# Replacements in a minibinder against a DUF1330 domain-containing protein

Target, a DUF1330 domain-containing protein from Alphaproteobacteria: MPKGYVIAHATVTDPEKWAAYVAKSKIALDKYEGKPIVRGGRHEIVEGNGTARNVVLEFPSYEHAHGYATSPEYAEAKALRQGAGTLDITVVEGV

Starting binder, 90 residues: SELSAQEEAEKIEEKLKRSPALRRKIKNRARQMLKELRKKAKKRKGDKKLQKKAKKVEKKIKKLIKDKNFTYAEFFDVLEDWAYAMDDLN

The two are predicted to dock like this:
């Protein structure tokens, strides 16, 4: 069964608020059995536009990843990062 | 007009490079984070998995405090790991 992924690109301007968002989002992450496999690691923008912070979350399926990103628990966490940066989120099925 | 989030993040990194006061403020925050982490970890002394996780984060905080040239991005990594560890220790 293919895994599901959340691929996210962030620019953070308020680290304290962003950390609160991350901690709160763990409730949704645990509920949907997600785990971070990339979280703000060393990066280089090799071509095109990129961001300083890159995140990949791995889930048991596409439906788990999508469920996480659209969950009420995630929405509560998302509210905490308002005004603290930007985040682009894409849900993707693996091979 | 509004600056992009990328431009704002770059401004913060530049401000950090030029402000000894801001660097001291962040290092003081990191010292407080370390103190809080140790306090919570003591309450969970019997949980070896949590102790191992807490020690990894403690080492990252100490490394940040000693780094003369840490970036905002590096502080943020440590802050996130600390927030996760604090939640796990509740």
């Amino acid at each position: 069964m293919p895994k599901g992924y959340v691929i996210a690109h962030a620019t953070v301007t308020d680290p304290e608020k962003w950390a609160a968002y991350v901690a709160k989002s763990k409730i949704a992450l645990d509920k949907y059995e997600g785990k971070p496999i990339v979280r703000g690691g060393r990066h280089e923008i090799v071509e095109g536009n990129g961001t300083a912070r890159n995140v990949v979350l791995e889930f048991p399926s596409y439906e788990h990843a999508h469920g996480y990103a659209t969950s009420p628990e995630y929405a509560e966490a998302k509210a905490l990062r308002q005004g603290a940066g930007t985040l682009d989120i894409t849900v993707v099925e693996g091979v | 007009s509004e600056l992009s989030a990328q431009e704002e993040a770059e401004k913060i990194e530049e401000k950090l490079k030029r402000s000894p006061a801001l660097r001291r403020k962040i290092k003081n925050r990191a010292r407080q984070m370390l103190k809080e982490l140790r306090k919570k970890a003591k309450k969970r002394k019997g949980d070896k998995k949590l102790q191992k996780k807490a020690k990894k984060v403690e080492k990252k905080i100490k490394k940040l405090i000693k780094d003369k040239n840490f970036t905002y991005a590096e502080f943020f990594d440590v802050l996130e790991d600390w927030a996760y560890a604090m939640d796990d220790l509740n």

The target's site combines a nonpolar helical surface (P15, W18, A19, V22) with charged residues (E16, K26, R39, R53). The binder covers it mainly with helix 4, helped by helices 1 and 2.

All structures and binding outcomes here are computed predictions, and none comes from an assay. Each trial is compared with the parent, the best design up to that point.

## Trial 1: Q6S

Q: Evaluate Q6S: is it predicted to give a better binder, a worse binder, or an equivalent one?

A: Equivalent. In helix 1, glutamine only grazes target T11 and G50, and serine grazes T11 alone, so there seems little to lose. The parent stays.

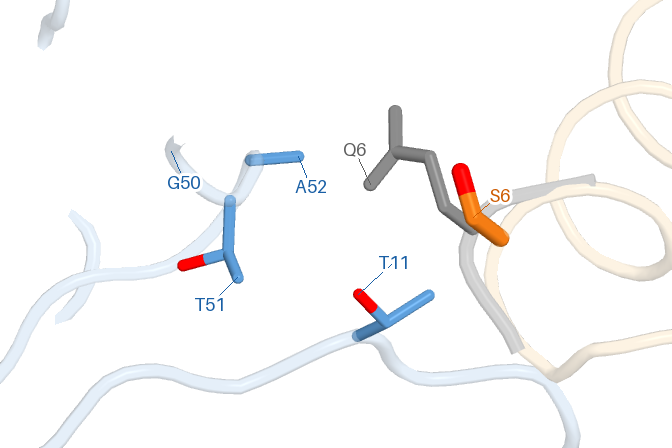
Q6S near target T11, G50, T51 and A52, with the old side chain gray, the new one orange and target residues blue. Throughout, dashed lines are the polar contacts of just the one model drawn; the discussion ignores those that don't recur across predictions.

## Trial 2: F75Y

Q: Which direction does predicted affinity move with F75Y?

A: Nowhere; it stays about put. Phenylalanine in helix 4 rests against target P15, while tyrosine lightly brushes P15 and E16. The added hydroxyl appears tolerated but forms no hydrogen bond to the target. F75 remains.

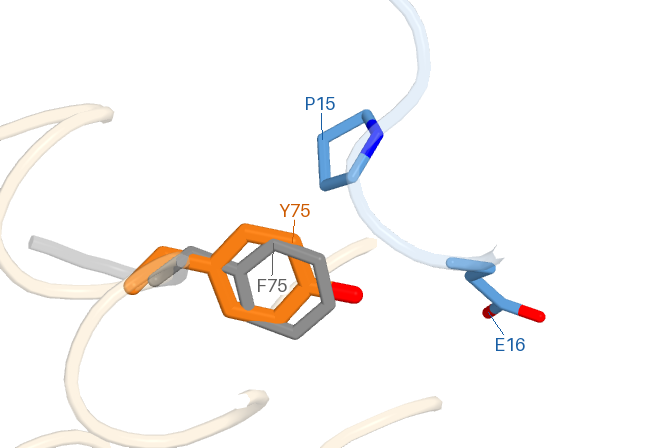
F75Y beside target P15 and E16.

## Trial 3: E8I

Q: What does E8I do to the binder's computed affinity?

A: Nothing meaningful; it holds steady. Glutamate in helix 1 lies against target T13, and isoleucine meets T11 instead. The exchange looks even, and the parent is unchanged.

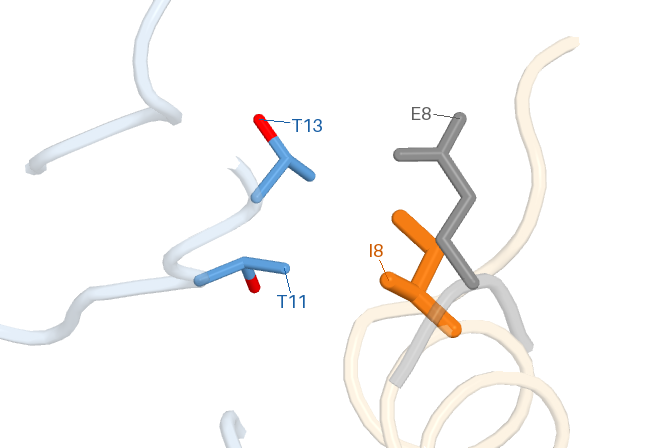
E8I with target T11 and T13, the old binder overlaid on the new pose.

## Trial 4: A73E and A83V

Q: Evaluate A73E with A83V: is the modelled binder better, worse, or equivalent?

A: Better. Both sit in helix 4. Alanine 83 hardly reaches target A19 and A23, whereas valine settles against V22 and A23. Position 73 goes from no steady contact to skimming target H43 and A52. Elsewhere, binder R29 closes against target E16, and binder D88 loses its salt bridge to target K26.

Fuller nonpolar packing is a plausible cause, but neither replacement is tested alone. Both enter the new parent.

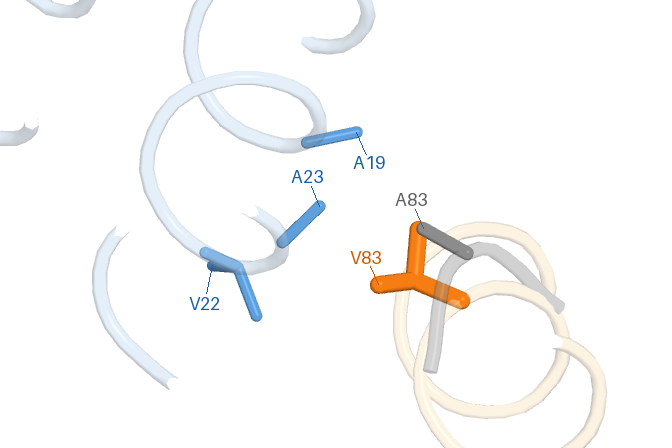
A83V among target A19, V22 and A23.

## Trial 5: F75K

Q: Which direction does expected affinity move with F75K?

A: Downward. Lysine lies against target P15 just as phenylalanine does, so the contacts do not explain the drop. Since tyrosine is tolerated, an aromatic ring may suit this spot better than a flexible, charged chain. The parent keeps F75.

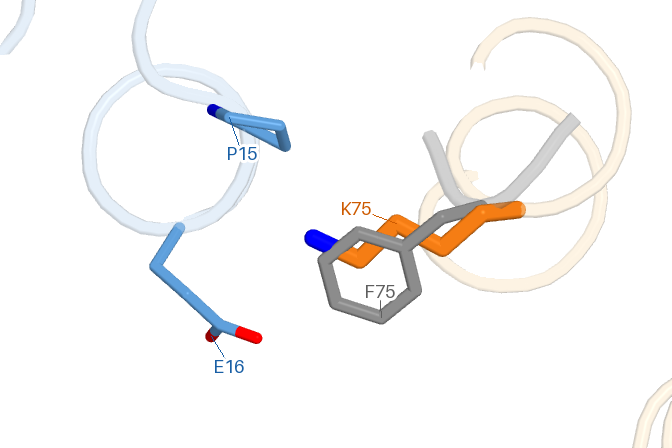
F75K beside target P15 and E16.

## Trial 6: D87V

Q: What does D87V do to predicted affinity?

A: Raises it. Near the end of helix 4, aspartate forms a salt bridge with target K26 but sits close to the negative target D30. Valine fits against target A23 and K26 without that repulsion. Binder D88 takes over the K26 bridge, though it too nears D30. Binder Y84 gains target L29, while binder L79 loses target E16.

Nonpolar contact seems more useful than charge at position 87. V87 is carried forward.

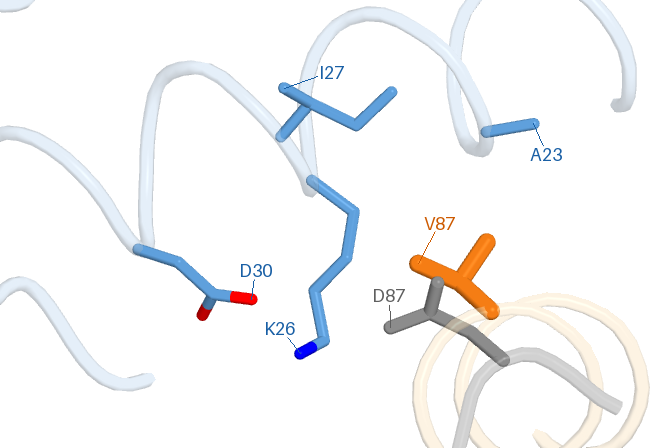
D87V with target A23, K26, I27 and D30.

## Trial 7: Y84M

Q: Evaluate Y84M: better, worse, or equivalent in predicted binding?

A: Worse. From helix 4, tyrosine spans target V22, K26, L29, P36 and R39. Methionine keeps only V22 and K26, suggesting that a slender chain cannot cover the surface the broad ring does. Y84 stays.

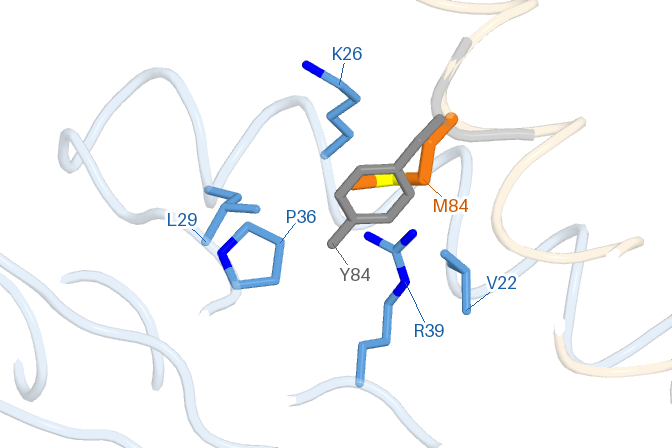
Y84M with target V22, K26, L29, P36 and R39.

## Trial 8: E2L

Q: Which direction does computed affinity move with E2L?

A: Nowhere of note. Glutamate at the start of helix 1 lies near the target's D88, a like charge. Leucine removes that pairing but finds no lasting contact. The repulsion probably matters little, and the parent stands.

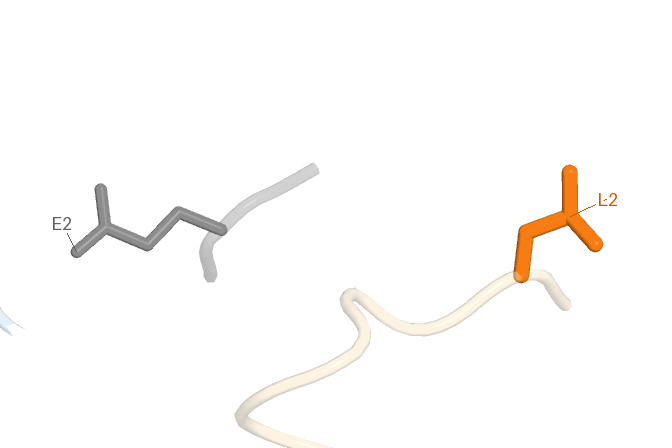
E2L with the old binder overlaid on the new pose and no target residue near enough to draw.

## Trial 9: Y84F and D88Q

Q: What do Y84F and D88Q together do to modelled affinity?

A: They lower it sharply. Phenylalanine keeps most of tyrosine's contacts but loses the hydroxyl and the contact with target L29. Further along helix 4, glutamine still touches target K26 and escapes the repulsion from target D30, but gives up the salt bridge. Either replacement, or both, could be responsible. Neither is kept.

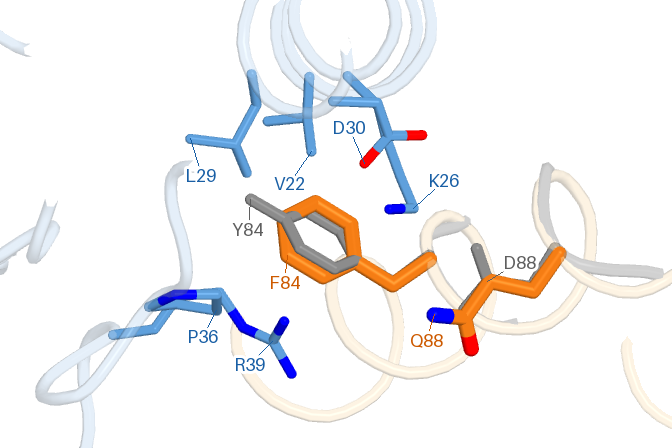
Y84F and D88Q with target V22, K26, L29, D30, P36 and R39.

## Trial 10: R29T and D77Q

Q: Evaluate R29T with D77Q: is the expected binder better, worse, or equivalent?

A: Worse. Arginine in helix 2 forms a salt bridge with target E16, which threonine scarcely reaches. In helix 4, aspartate's bridge to target R53 gives way to a glutamine hydrogen bond with the backbone of target G40. The lost charge pairs are the likely cost, though their shares cannot be separated. The parent is retained.

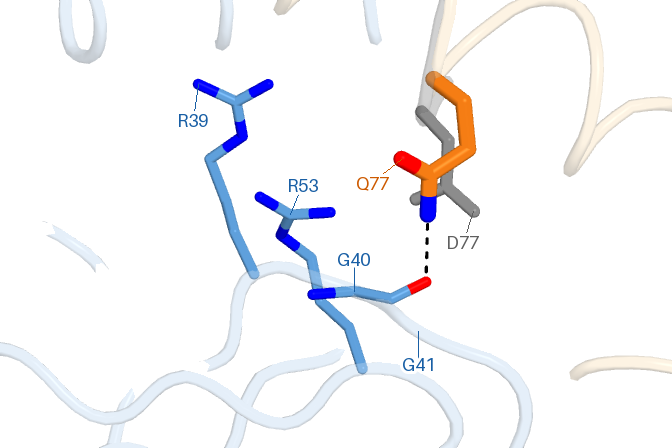
D77Q near target R39, G40, G41 and R53.

## Trial 11: R29P

Q: Which direction does predicted affinity move with R29P?

A: Downward. Proline loses arginine's packing and salt bridge with target E16, and may also distort helix 2. Elsewhere, binder E73 gains a hydrogen bond to target H43, and binder K53 approaches the like-charged target K26. Together with trial 10, this suggests that the E16 bridge is useful. R29 remains.

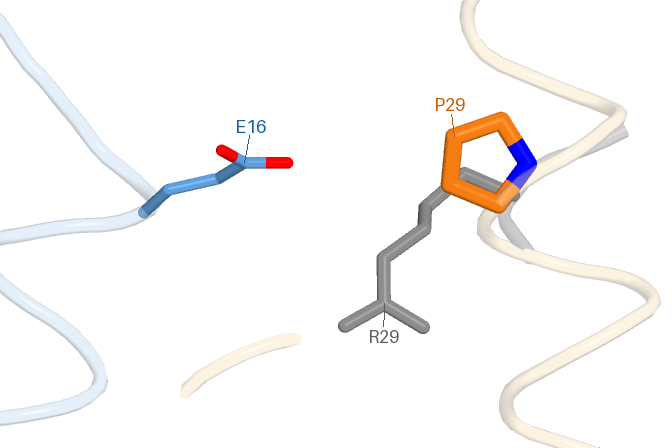
R29P opposite target E16.

## Trial 12: Y72R and V83L

Q: What do Y72R and V83L do to computed affinity?

A: They lower it greatly. At position 72 in helix 4, tyrosine's contact with target P15 becomes an arginine hydrogen bond to the backbone of target V12. Leucine 83 keeps target A19 and V22 but loses A23. Binder L79 also leaves target P15, while binder E73 gains a salt bridge to target R53.

Poorer nonpolar fit may outweigh the polar gains, but this pair cannot show which replacement matters more. Both are dropped.

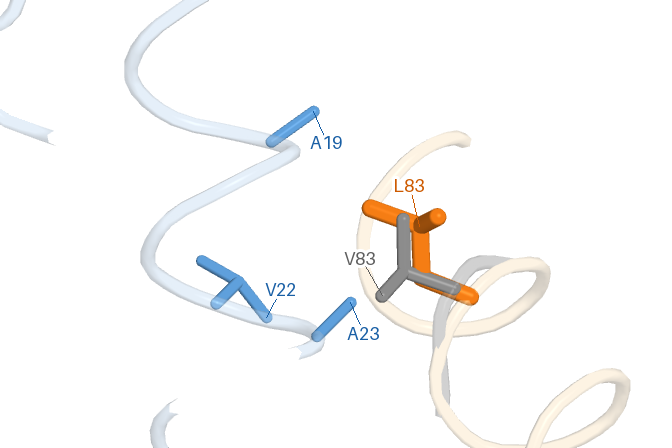
V83L among target A19, V22 and A23.

## Trial 13: V83M

Q: Evaluate V83M: is it predicted to bind better, worse, or equivalently?

A: Far worse. Valine touches target A19, V22 and A23, and methionine loses V22. Binder Y84 also loses target L29 and P36, although binder L79 regains target E16. A longer side chain may prop the helices apart, which would fit the leucine trial too. V83 stays.

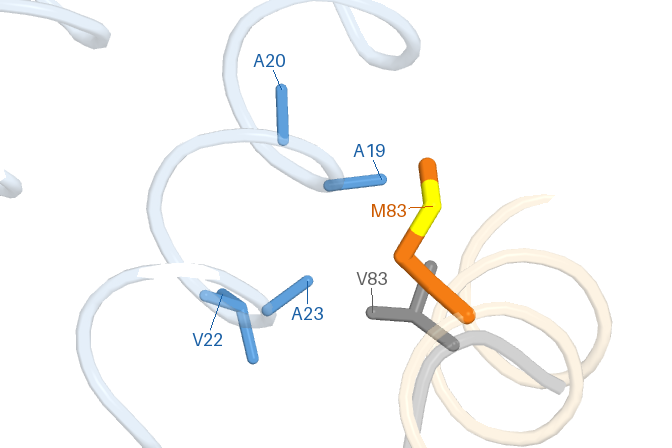
V83M among target A19, A20, V22 and A23.

## Trial 14: I65L and E74D

Q: Which direction does modelled affinity move with I65L and E74D?

A: Nowhere; it stays roughly level. Neither position 65 in helix 3 nor position 74 in helix 4 holds a target contact before or after, and both replacements preserve side-chain character. Binder K53 nears target K26 without evident cost. The parent is unchanged.

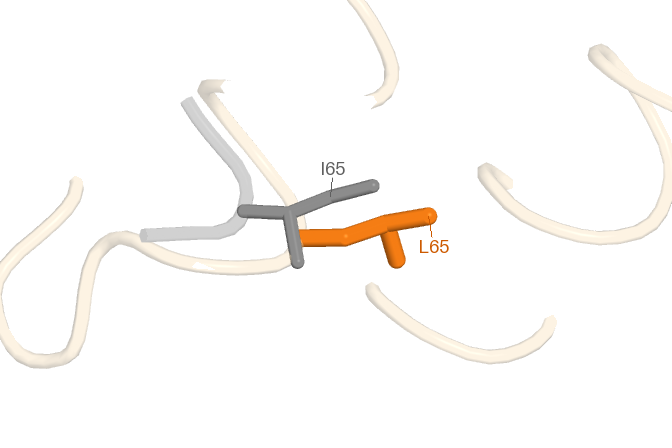
I65L, with no target residue near enough to draw.

## Trial 15: L79P

Q: What does L79P do to expected affinity?

A: Lowers it steeply. Leucine sits against target P15 and A19. With proline, the binder cannot be placed reliably, so new contacts cannot be read. Proline lacks the backbone NH needed for helical hydrogen bonding and probably disrupts the middle of helix 4. L79 is kept.

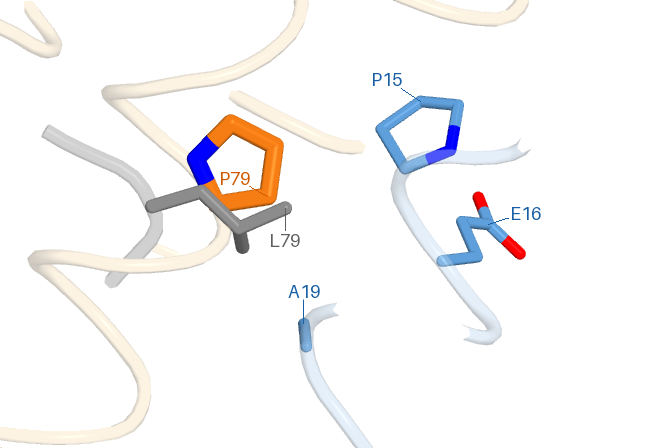
L79P with target P15, E16 and A19.

## Trial 16: F76I

Q: Evaluate F76I: is the predicted binder better, worse, or equivalent?

A: Far better. Isoleucine in helix 4 keeps phenylalanine's contacts with target V12 and P15 and adds R53. Binder Y72 gains a hydrogen bond to the target's V12 backbone, and binder E73 a salt bridge to target R53, while binder E8 leaves target T13. The smaller, branched side chain may let the helix seat more closely. I76 is carried forward.

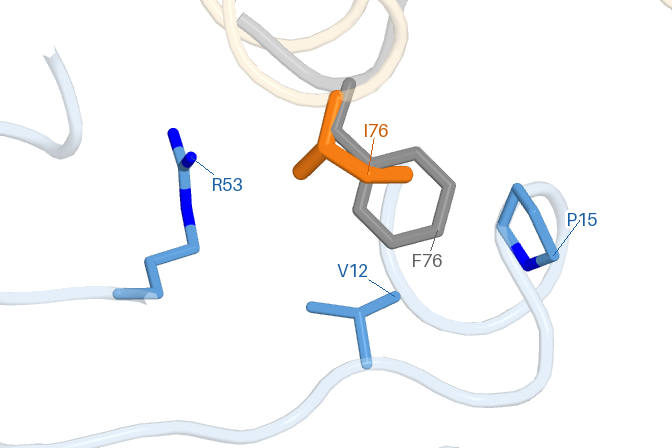
F76I with target V12, P15 and R53.

## The resulting design

The best design carries A73E, F76I, A83V and D87V, and is predicted to bind far better than the start, with a confidently modelled interface.

Its sequence: SELSAQEEAEKIEEKLKRSPALRRKIKNRARQMLKELRKKAKKRKGDKKLQKKAKKVEKKIKKLIKDKNFTYEEFIDVLEDWVYAMVDLN

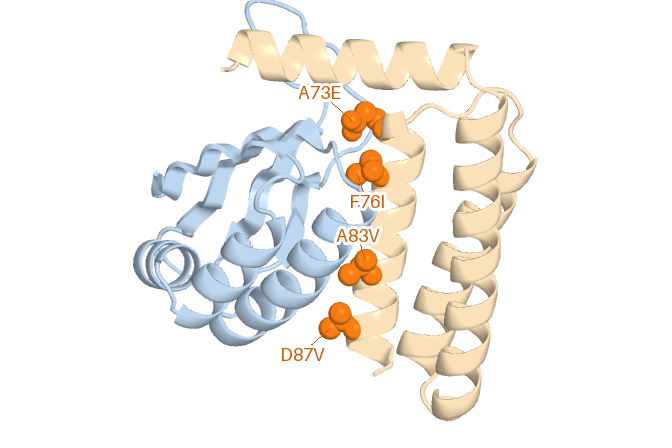
The whole final complex, with the target pale blue, the binder pale orange and side chains that differ from the start as orange spheres.

## What this target wants from a binder

The predictions favor an unbroken helix 4 with compact, branched nonpolar side chains: I76 against target V12, P15 and R53, V83 against target A19, V22 and A23, and V87 against target A23 and K26. They also favor tyrosine at binder position 84 and an aromatic ring at 75. Binder Y72 and L79 help cover target P15.

Complementary charges surround this core in the model. Binder R29 pairs with target E16, binder E73, D77 and E80 with target R53, binder E80 and D81 with target R39, and binder D88 with target K26. Their individual contributions are less certain.

In the binder, the predictions argue against longer side chains at 83, methionine at 84, lysine at 75, aspartate at 87, proline at 29 or 79, and the paired replacements Y84F with D88Q, R29T with D77Q, and Y72R with V83L. The replacements tried at 2, 6, 8, 65 and 74 make little predicted difference.